Student: The target is a hydroxymethylpyrimidine pyrophosphatase from Actinomycetes: MTGPRLTLSELPKVWIVDLDGVVFRHNAYLGGDDEVLDGAAGFWAQIAPDDVVVVMTGRPESERARTLDLLARLGLRVDRAMFGLPLGERVVVNDAKPSGLPTAYAVNLPRDRGLGGLRVDIDPAL

The starting binder is a nanobody: EVQLVESGGGLVQPGGSLRLSCAASDYTFSTLVMGWYRQAPGKGREFVAAISSDGRTGYADSVKGRFTISRDNSKNTVYLQMNSLRAEDTAVYYCAAIDRSSDRLTYWGQGTQVTVSS

Folding the sequences together gives this model.
């Protein structure tokens, strides 16, 4: 087992995804063109149509149009986006199910290793 | 709010061609990124092609060289020319609009069925 694993329900989900260091090589866009990291297409392929994809990024708002345009041309669908975010931690707070099952997850990927190491399994019983 | 209506789907034999159209209801069409996705039974919704407001395009590897996306801003319409069709192209094809200035970025059409079968 060489990477993080999530076991999730079939219910429609919100995917909150960072860009630099996760989808694109960190800071490569400053030198010209963005470089897409391994596994982005595969990760997006498992996202259900009813799921919502939210991008969270420290890229300034001045990069919004170019960044979203590129994501669209790569087929990396985005439903909502937050630009200009501060550089510190990204923290999610949610309530657990009455059974005690978690409803909030966080995954910290090594910078520039991409999404190929993240495994998502759907368990219909959850 | 952008409303999208696809047309041009149908039944075609392998090797044939179809042209899909998607009419948009938004006055700001020229600023939208337009695209096509598809969904076959039992499968996820798959990216096919997109075209930026300035005309730059992107394609899924599976359709590159066979499909061409284009837009006509005077008619608020995006097109997908599909050539050399194969059985694996059978799907419901959805038009997508990306309004990069909106809080809700992506809008979808209702889809049009394309069936490639002998």
């Amino acid at each position: 087992m060489t990477g993080p694993r999530l076991t999730l329900s079939e219910l429609p989900k919100v995917w909150i995804v960072d860009l630099d260091g996760v989808v694109f090589r960190h800071n490569a866009y400053l030198g010209g063109d963005d470089e897409v990291l391994d596994g982005a297409a595969g990760f997006w392929a498992q996202i259900a149509p009813d799921d919502v994809v939210v991008v969270m990024t420290g890229r300034p708002e001045s990069e919004r149009a170019r960044t979203l345009d590129l994501l669209a041309r790569l087929g990396l669908r985005v439903d909502r986006a937050m630009f200009g975010l501060p550089l510190g931690e990204r923290v999610v707070v949610n309530d657990a199910k009455p059974s005690g099952l978690p409803t909030a997850y966080a995954v910290n990927l090594p910078r520039d290793r991409g999404l190929g190491g993240l495994r998502v399994d759907i368990d219909p019983a959850l | 709010e952008v409303q999208l209506v696809e047309s041009g789907g149908g039944l075609v034999q392998p090797g044939g061609s179809l042209r899909l159209s998607c009419a948009a209801s938004d006055y700001t069409f020229s600023t939208l990124v337009m695209g096509w996705y598809r969904q076959a039974p039992g499968k996820g919704r798959e990216f096919v092609a997109a075209i930026s407001s300035d005309g730059r395009t992107g394609y899924a590897d599976s359709v590159k060289g066979r499909f061409t996306i284009s837009r006509d801003n005077s008619k608020n319409t995006v097109y997908l020319q599909m050539n050399s069709l194969r059985a694996e192209d059978t799907a419901v094809y959805y038009c997508a609009a990306i309004d990069r200035s909106s809080d809700r970025l992506t809008y979808w059409g209702q889809g049009t069925q394309v069936t490639v079968s002998s």

How does it sit?

Tutor: Numbering each chain sequentially, without an antibody scheme, the binder's CDR2 meets the target's helical residues Asp69 and Arg73. CDR3 reaches from that helix to the target's loop and strand at Val78 to Arg80, while framework residues rest against nearby loops. All structures and effects here come from comparing computed models, not from measurement.

Student: Is p.Arg100Thr predicted to be harmful or helpful?

Tutor: Helpful, apparently, and it becomes the current lead. In CDR3, Arg100 lies against target Ala65, Leu68 and Asp69. Threonine keeps only the Leu68 contact and a backbone hydrogen bond to target Arg64, but binder Val33 now reaches Asp69 and binder Ser102 bonds to Arg64. A shorter side chain may let its neighbours settle closer.

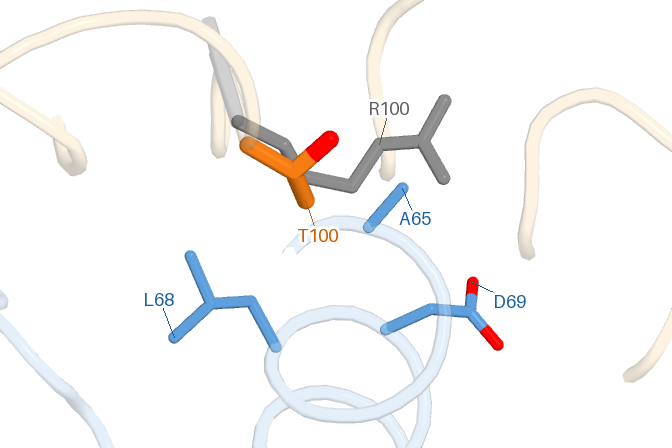
The p.Arg100Thr substitution, with the old side chain gray, the new one orange, and target Ala65, Leu68 and Asp69 blue. Dashes in these pictures mark polar contacts in a single prediction; the discussion ignores those that don't recur across predictions.

Student: What is the expected affinity change for p.Arg56Glu?

Tutor: A decrease. In CDR2, Arg56 forms a salt bridge with target Asp69, despite sitting near the target's positive Arg73. Glutamate pairs with Arg73 instead, and binder Val33 loses touch with target Ala72. The Asp69 pairing seems more valuable.

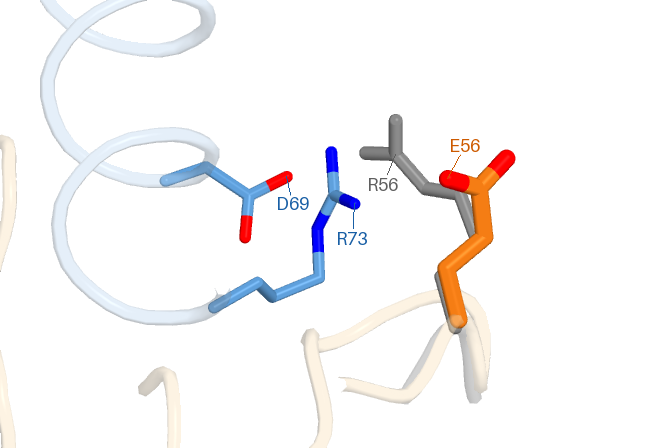
The p.Arg56Glu substitution beside target Asp69 and Arg73.

Student: Is binding gained or reduced with p.Val33Thr plus p.Ser52Ala?

Tutor: Greatly reduced, in the prediction. In the current lead, CDR1's Val33 touches target Asp69 and Ala72, and CDR2's Ser52 hydrogen-bonds to target Asp69 and Arg73. The variant adds a hydroxyl at one site and removes one at the other. It has no reliable placement, and either change could be responsible.

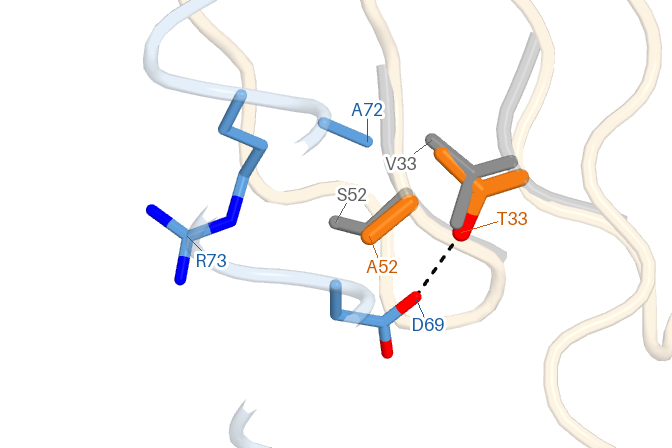
The p.Val33Thr and p.Ser52Ala substitutions with target Asp69, Ala72 and Arg73.

Student: Does p.Arg56His look harmful or helpful?

Tutor: Harmful to predicted binding. Histidine still leans on target Arg73 but loses the salt bridge to Asp69. As with glutamate, easing the repulsion apparently fails to repay that loss.

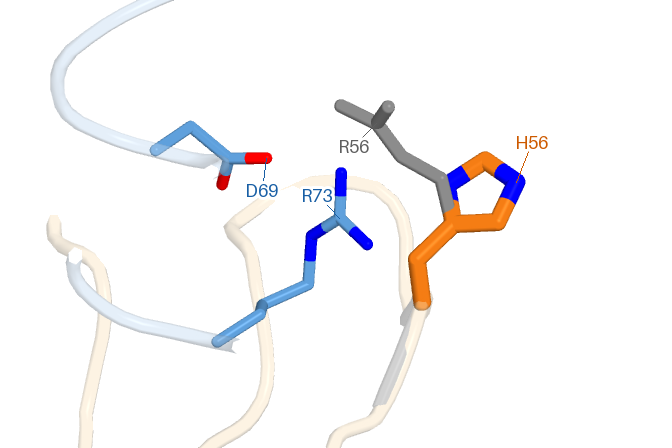
The p.Arg56His substitution beside target Asp69 and Arg73.

Student: What affinity change is expected for p.Leu105Lys?

Tutor: A large decrease. CDR3's Leu105 nestles among target Leu68, Val78, Asp79 and Arg80, its backbone bonded to that of Asp79. The lysine variant cannot be placed with confidence, plausibly because burying a charge in this partly greasy patch is costly.

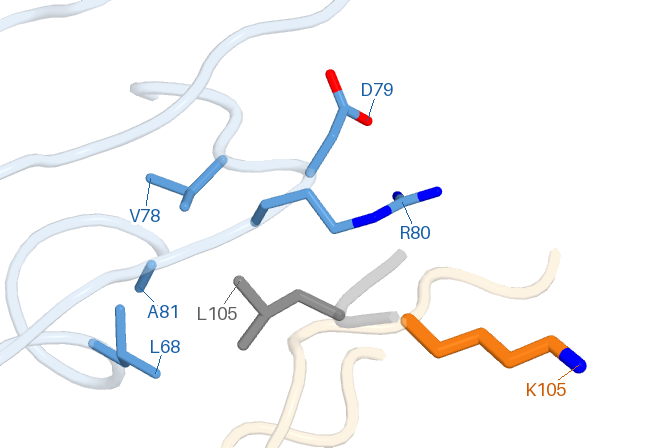
The p.Leu105Lys substitution among target Leu68 and Val78 to Ala81.

Student: Is modelled binding gained or reduced with p.Arg56Glu plus p.Arg104Phe?

Tutor: Sharply reduced, with no dependable pose. The variant removes the arginine that pairs with target Asp69, and puts an aromatic ring where CDR3's Arg104 lies against target Arg80. Glutamate is already unfavourable alone; phenylalanine's own effect is not isolated.

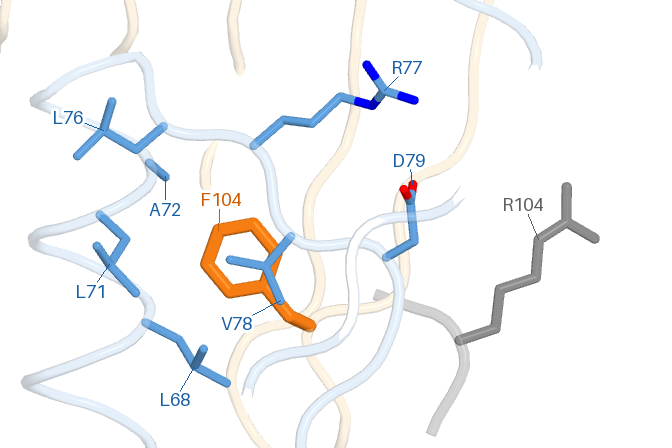
The p.Arg104Phe substitution laid onto the earlier design's pose, with target Leu68, Leu71, Ala72 and Leu76 to Asp79.

Student: Is p.Ile98Phe with p.Arg104Tyr harmful or helpful?

Tutor: Helpful, the prediction says, and both enter the current lead. In CDR3, Ile98 only grazes target Ala72, whereas the larger phenylalanine rests against it. Tyr104 keeps the contact with target Arg80 without a positive charge, and binder Thr106 gains packing and a hydrogen bond with target Asp79. This variant alone cannot divide the credit.

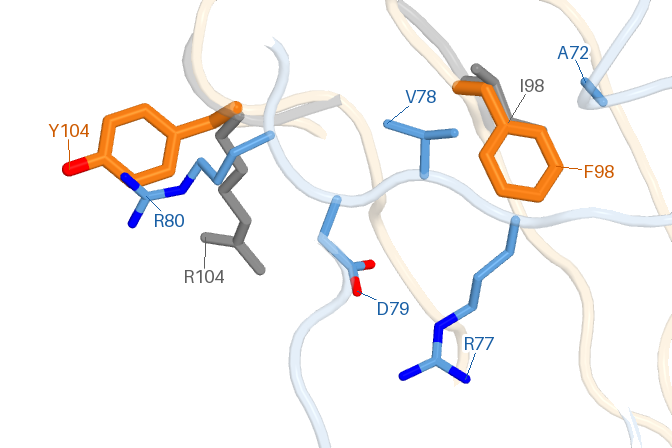
The p.Ile98Phe and p.Arg104Tyr substitutions with target Ala72 and Arg77 to Arg80.

Student: What is the expected affinity change for p.Thr106Ser?

Tutor: An increase, so serine is carried forward. This CDR3 residue gives up threonine's hydrogen bond to the target's Val78 backbone but keeps its hold on Asp79. Meanwhile binder Phe98 reaches target Arg77, binder Thr100 meets target Asp69, and binder Asp103 bonds backbone to backbone with target Ala81. Shedding a methyl group may let the loop fit more snugly.

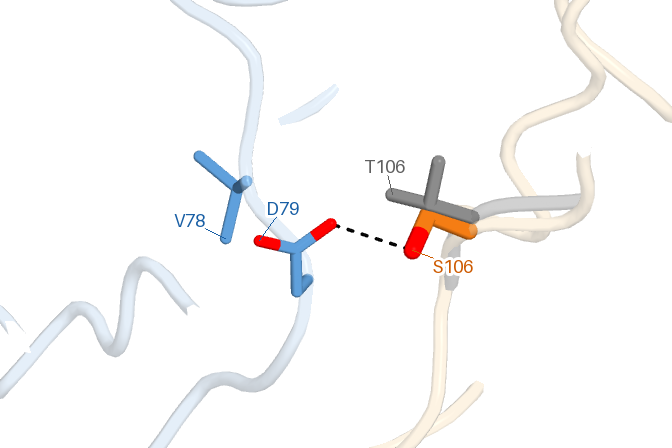
The p.Thr106Ser substitution beside target Val78 and Asp79.

Student: Is binding gained or reduced with p.Tyr104Arg?

Tutor: Neither; predicted binding is about unchanged, and tyrosine stays. Both residues lie against target Arg80, although with arginine, binder Asp103 loses its bonds to target Arg64 and Ala81 while other contacts form. This reversal suggests that Phe98 supplies most of the earlier paired gain.

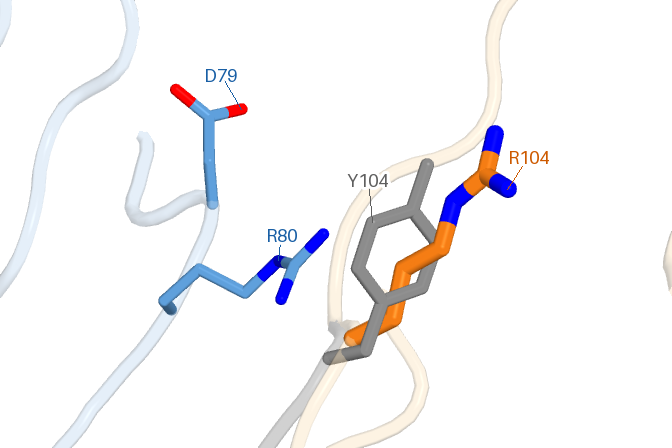
The p.Tyr104Arg substitution beside target Asp79 and Arg80.

Student: Is p.Asp103Ala predicted to harm or help?

Tutor: Neither, apparently, so the current lead stands. Alanine loses the salt bridge to target Arg64 and the backbone bond to Ala81, and merely brushes the surface, while binder Ala50 picks up target Arg73. Those bonds look dispensable.

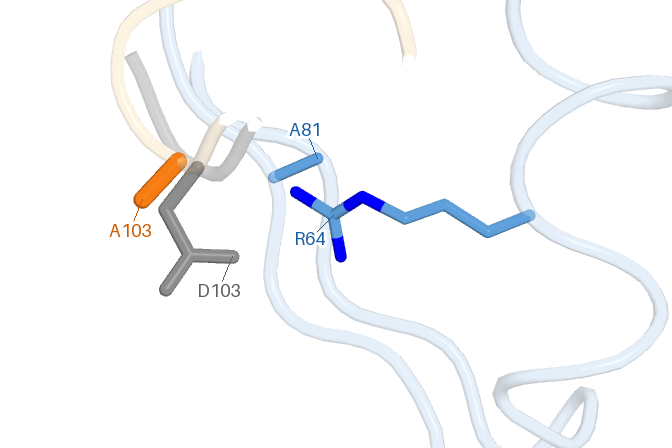
The p.Asp103Ala substitution with target Arg64 and Ala81.

Student: How is affinity expected to change with p.Gly58Leu plus p.Ser106Thr?

Tutor: It falls steeply, and the model finds no convincing placement. CDR2's Gly58 just skims target Arg73, and there may be no room for leucine. Threonine restores the less favoured residue beside target Asp79. Their shares of the loss are unclear.

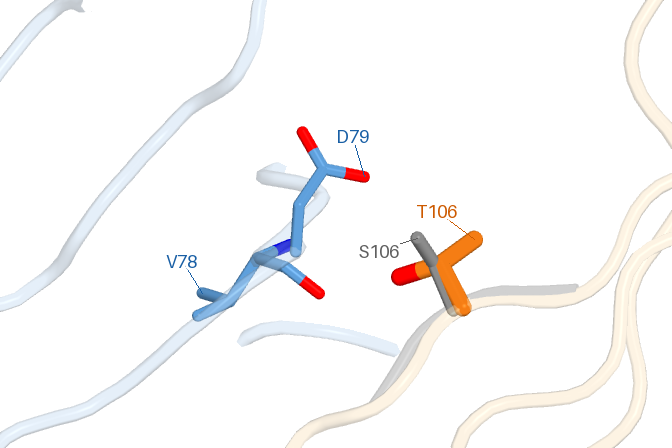
The p.Ser106Thr substitution laid onto the earlier design's pose, with target Val78 and Asp79.

Student: Is computed binding gained or reduced with p.Val33Trp?

Tutor: Greatly reduced. Valine fits against the target helix at Asp69 and Ala72, whereas tryptophan yields no trustworthy pose. Its double ring is probably too bulky there.

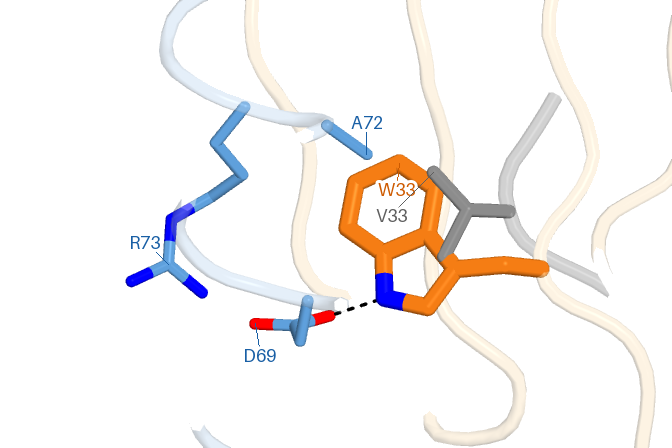
The p.Val33Trp substitution with target Asp69, Ala72 and Arg73.

Student: Is p.Val33Arg with p.Ser106Leu harmful or helpful?

Tutor: Very harmful in the prediction, leaving the pose uncertain. Arginine could in principle pair with target Asp69, but may crowd valine's spot, and leucine lacks the hydroxyl that bonds to target Asp79. Either could explain the drop.

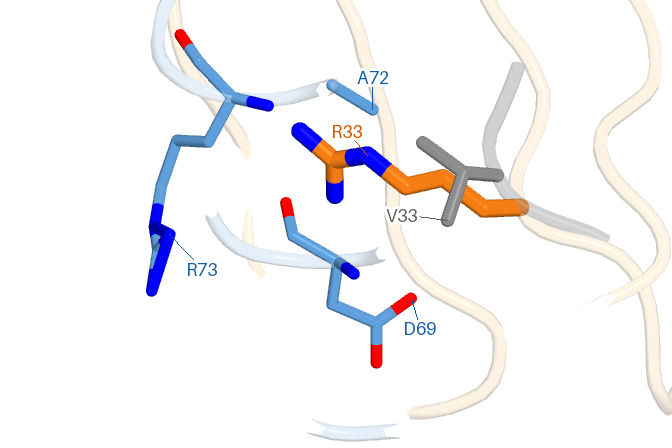
The p.Val33Arg substitution with target Asp69, Ala72 and Arg73.

Student: What is the expected affinity change for p.Ser106Asn?

Tutor: A large decrease. Asparagine hydrogen-bonds to target Asp79 and the Val78 backbone, but no longer packs against Asp79. The contacts that binder Phe98, Thr100 and Asp103 gain with serine also vanish. A larger residue may shift the loop, though the contacts do not fully explain so steep a fall.

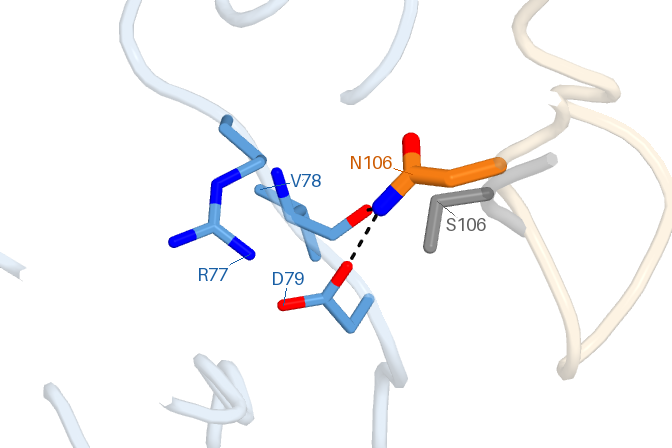
The p.Ser106Asn substitution beside target Arg77, Val78 and Asp79.

Student: Is binding gained or reduced with p.Gly58Trp plus p.Asp103His?

Tutor: Much reduced, as modelled, with no reliable pose. Histidine removes the negative charge facing target Arg64, and tryptophan adds bulk near target Arg73. Since alanine is tolerated at binder position 103, suspicion leans toward tryptophan, but histidine could bring its own problems.

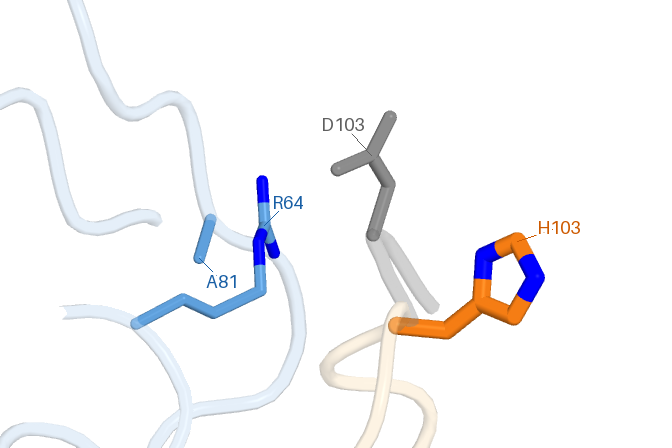
The p.Asp103His substitution laid onto the earlier design's pose, with target Arg64 and Ala81.

Student: Which design comes out best overall?

Tutor: The one carrying p.Ile98Phe, p.Arg100Thr, p.Arg104Tyr and p.Thr106Ser, all in CDR3. Its interface is confidently modelled, and it is predicted to bind far better than the start: EVQLVESGGGLVQPGGSLRLSCAASDYTFSTLVMGWYRQAPGKGREFVAAISSDGRTGYADSVKGRFTISRDNSKNTVYLQMNSLRAEDTAVYYCAAFDTSSDYLSYWGQGTQVTVSS

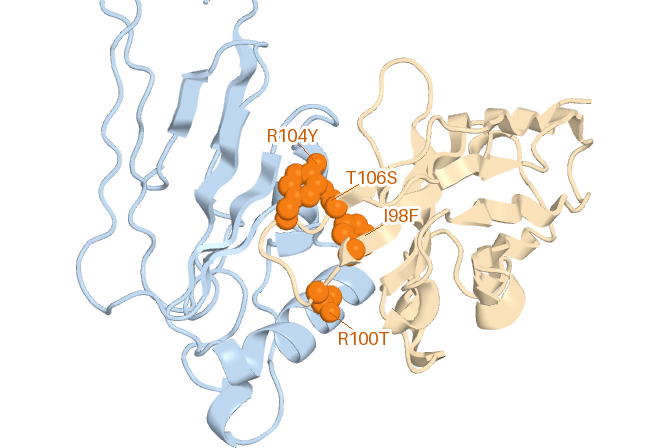
The final complex, with the target pale blue, the binder pale orange and side chains that differ from the start as orange spheres.

Student: So what does this target want from a binder?

Tutor: The predictions favour a CDR3 fitted closely between the target's helix and its Arg77 to Ala81 stretch. That means hydrophobic Leu105 against target Leu68 and Val78, compact Thr100 on the helix, small, polar Ser106 at target Asp79, and probably aromatic Phe98 over target Ala72 and Arg77. Binder position 104 accepts tyrosine or arginine, and 103 aspartate or alanine.

Outside CDR3, they favour small, nonpolar Val33 and positive Arg56, both facing target Asp69. They argue against losing that salt bridge, putting lysine at 105, or adding bulk at 33 or 106. Glycine looks safest at 58, though that rests only on paired substitutions.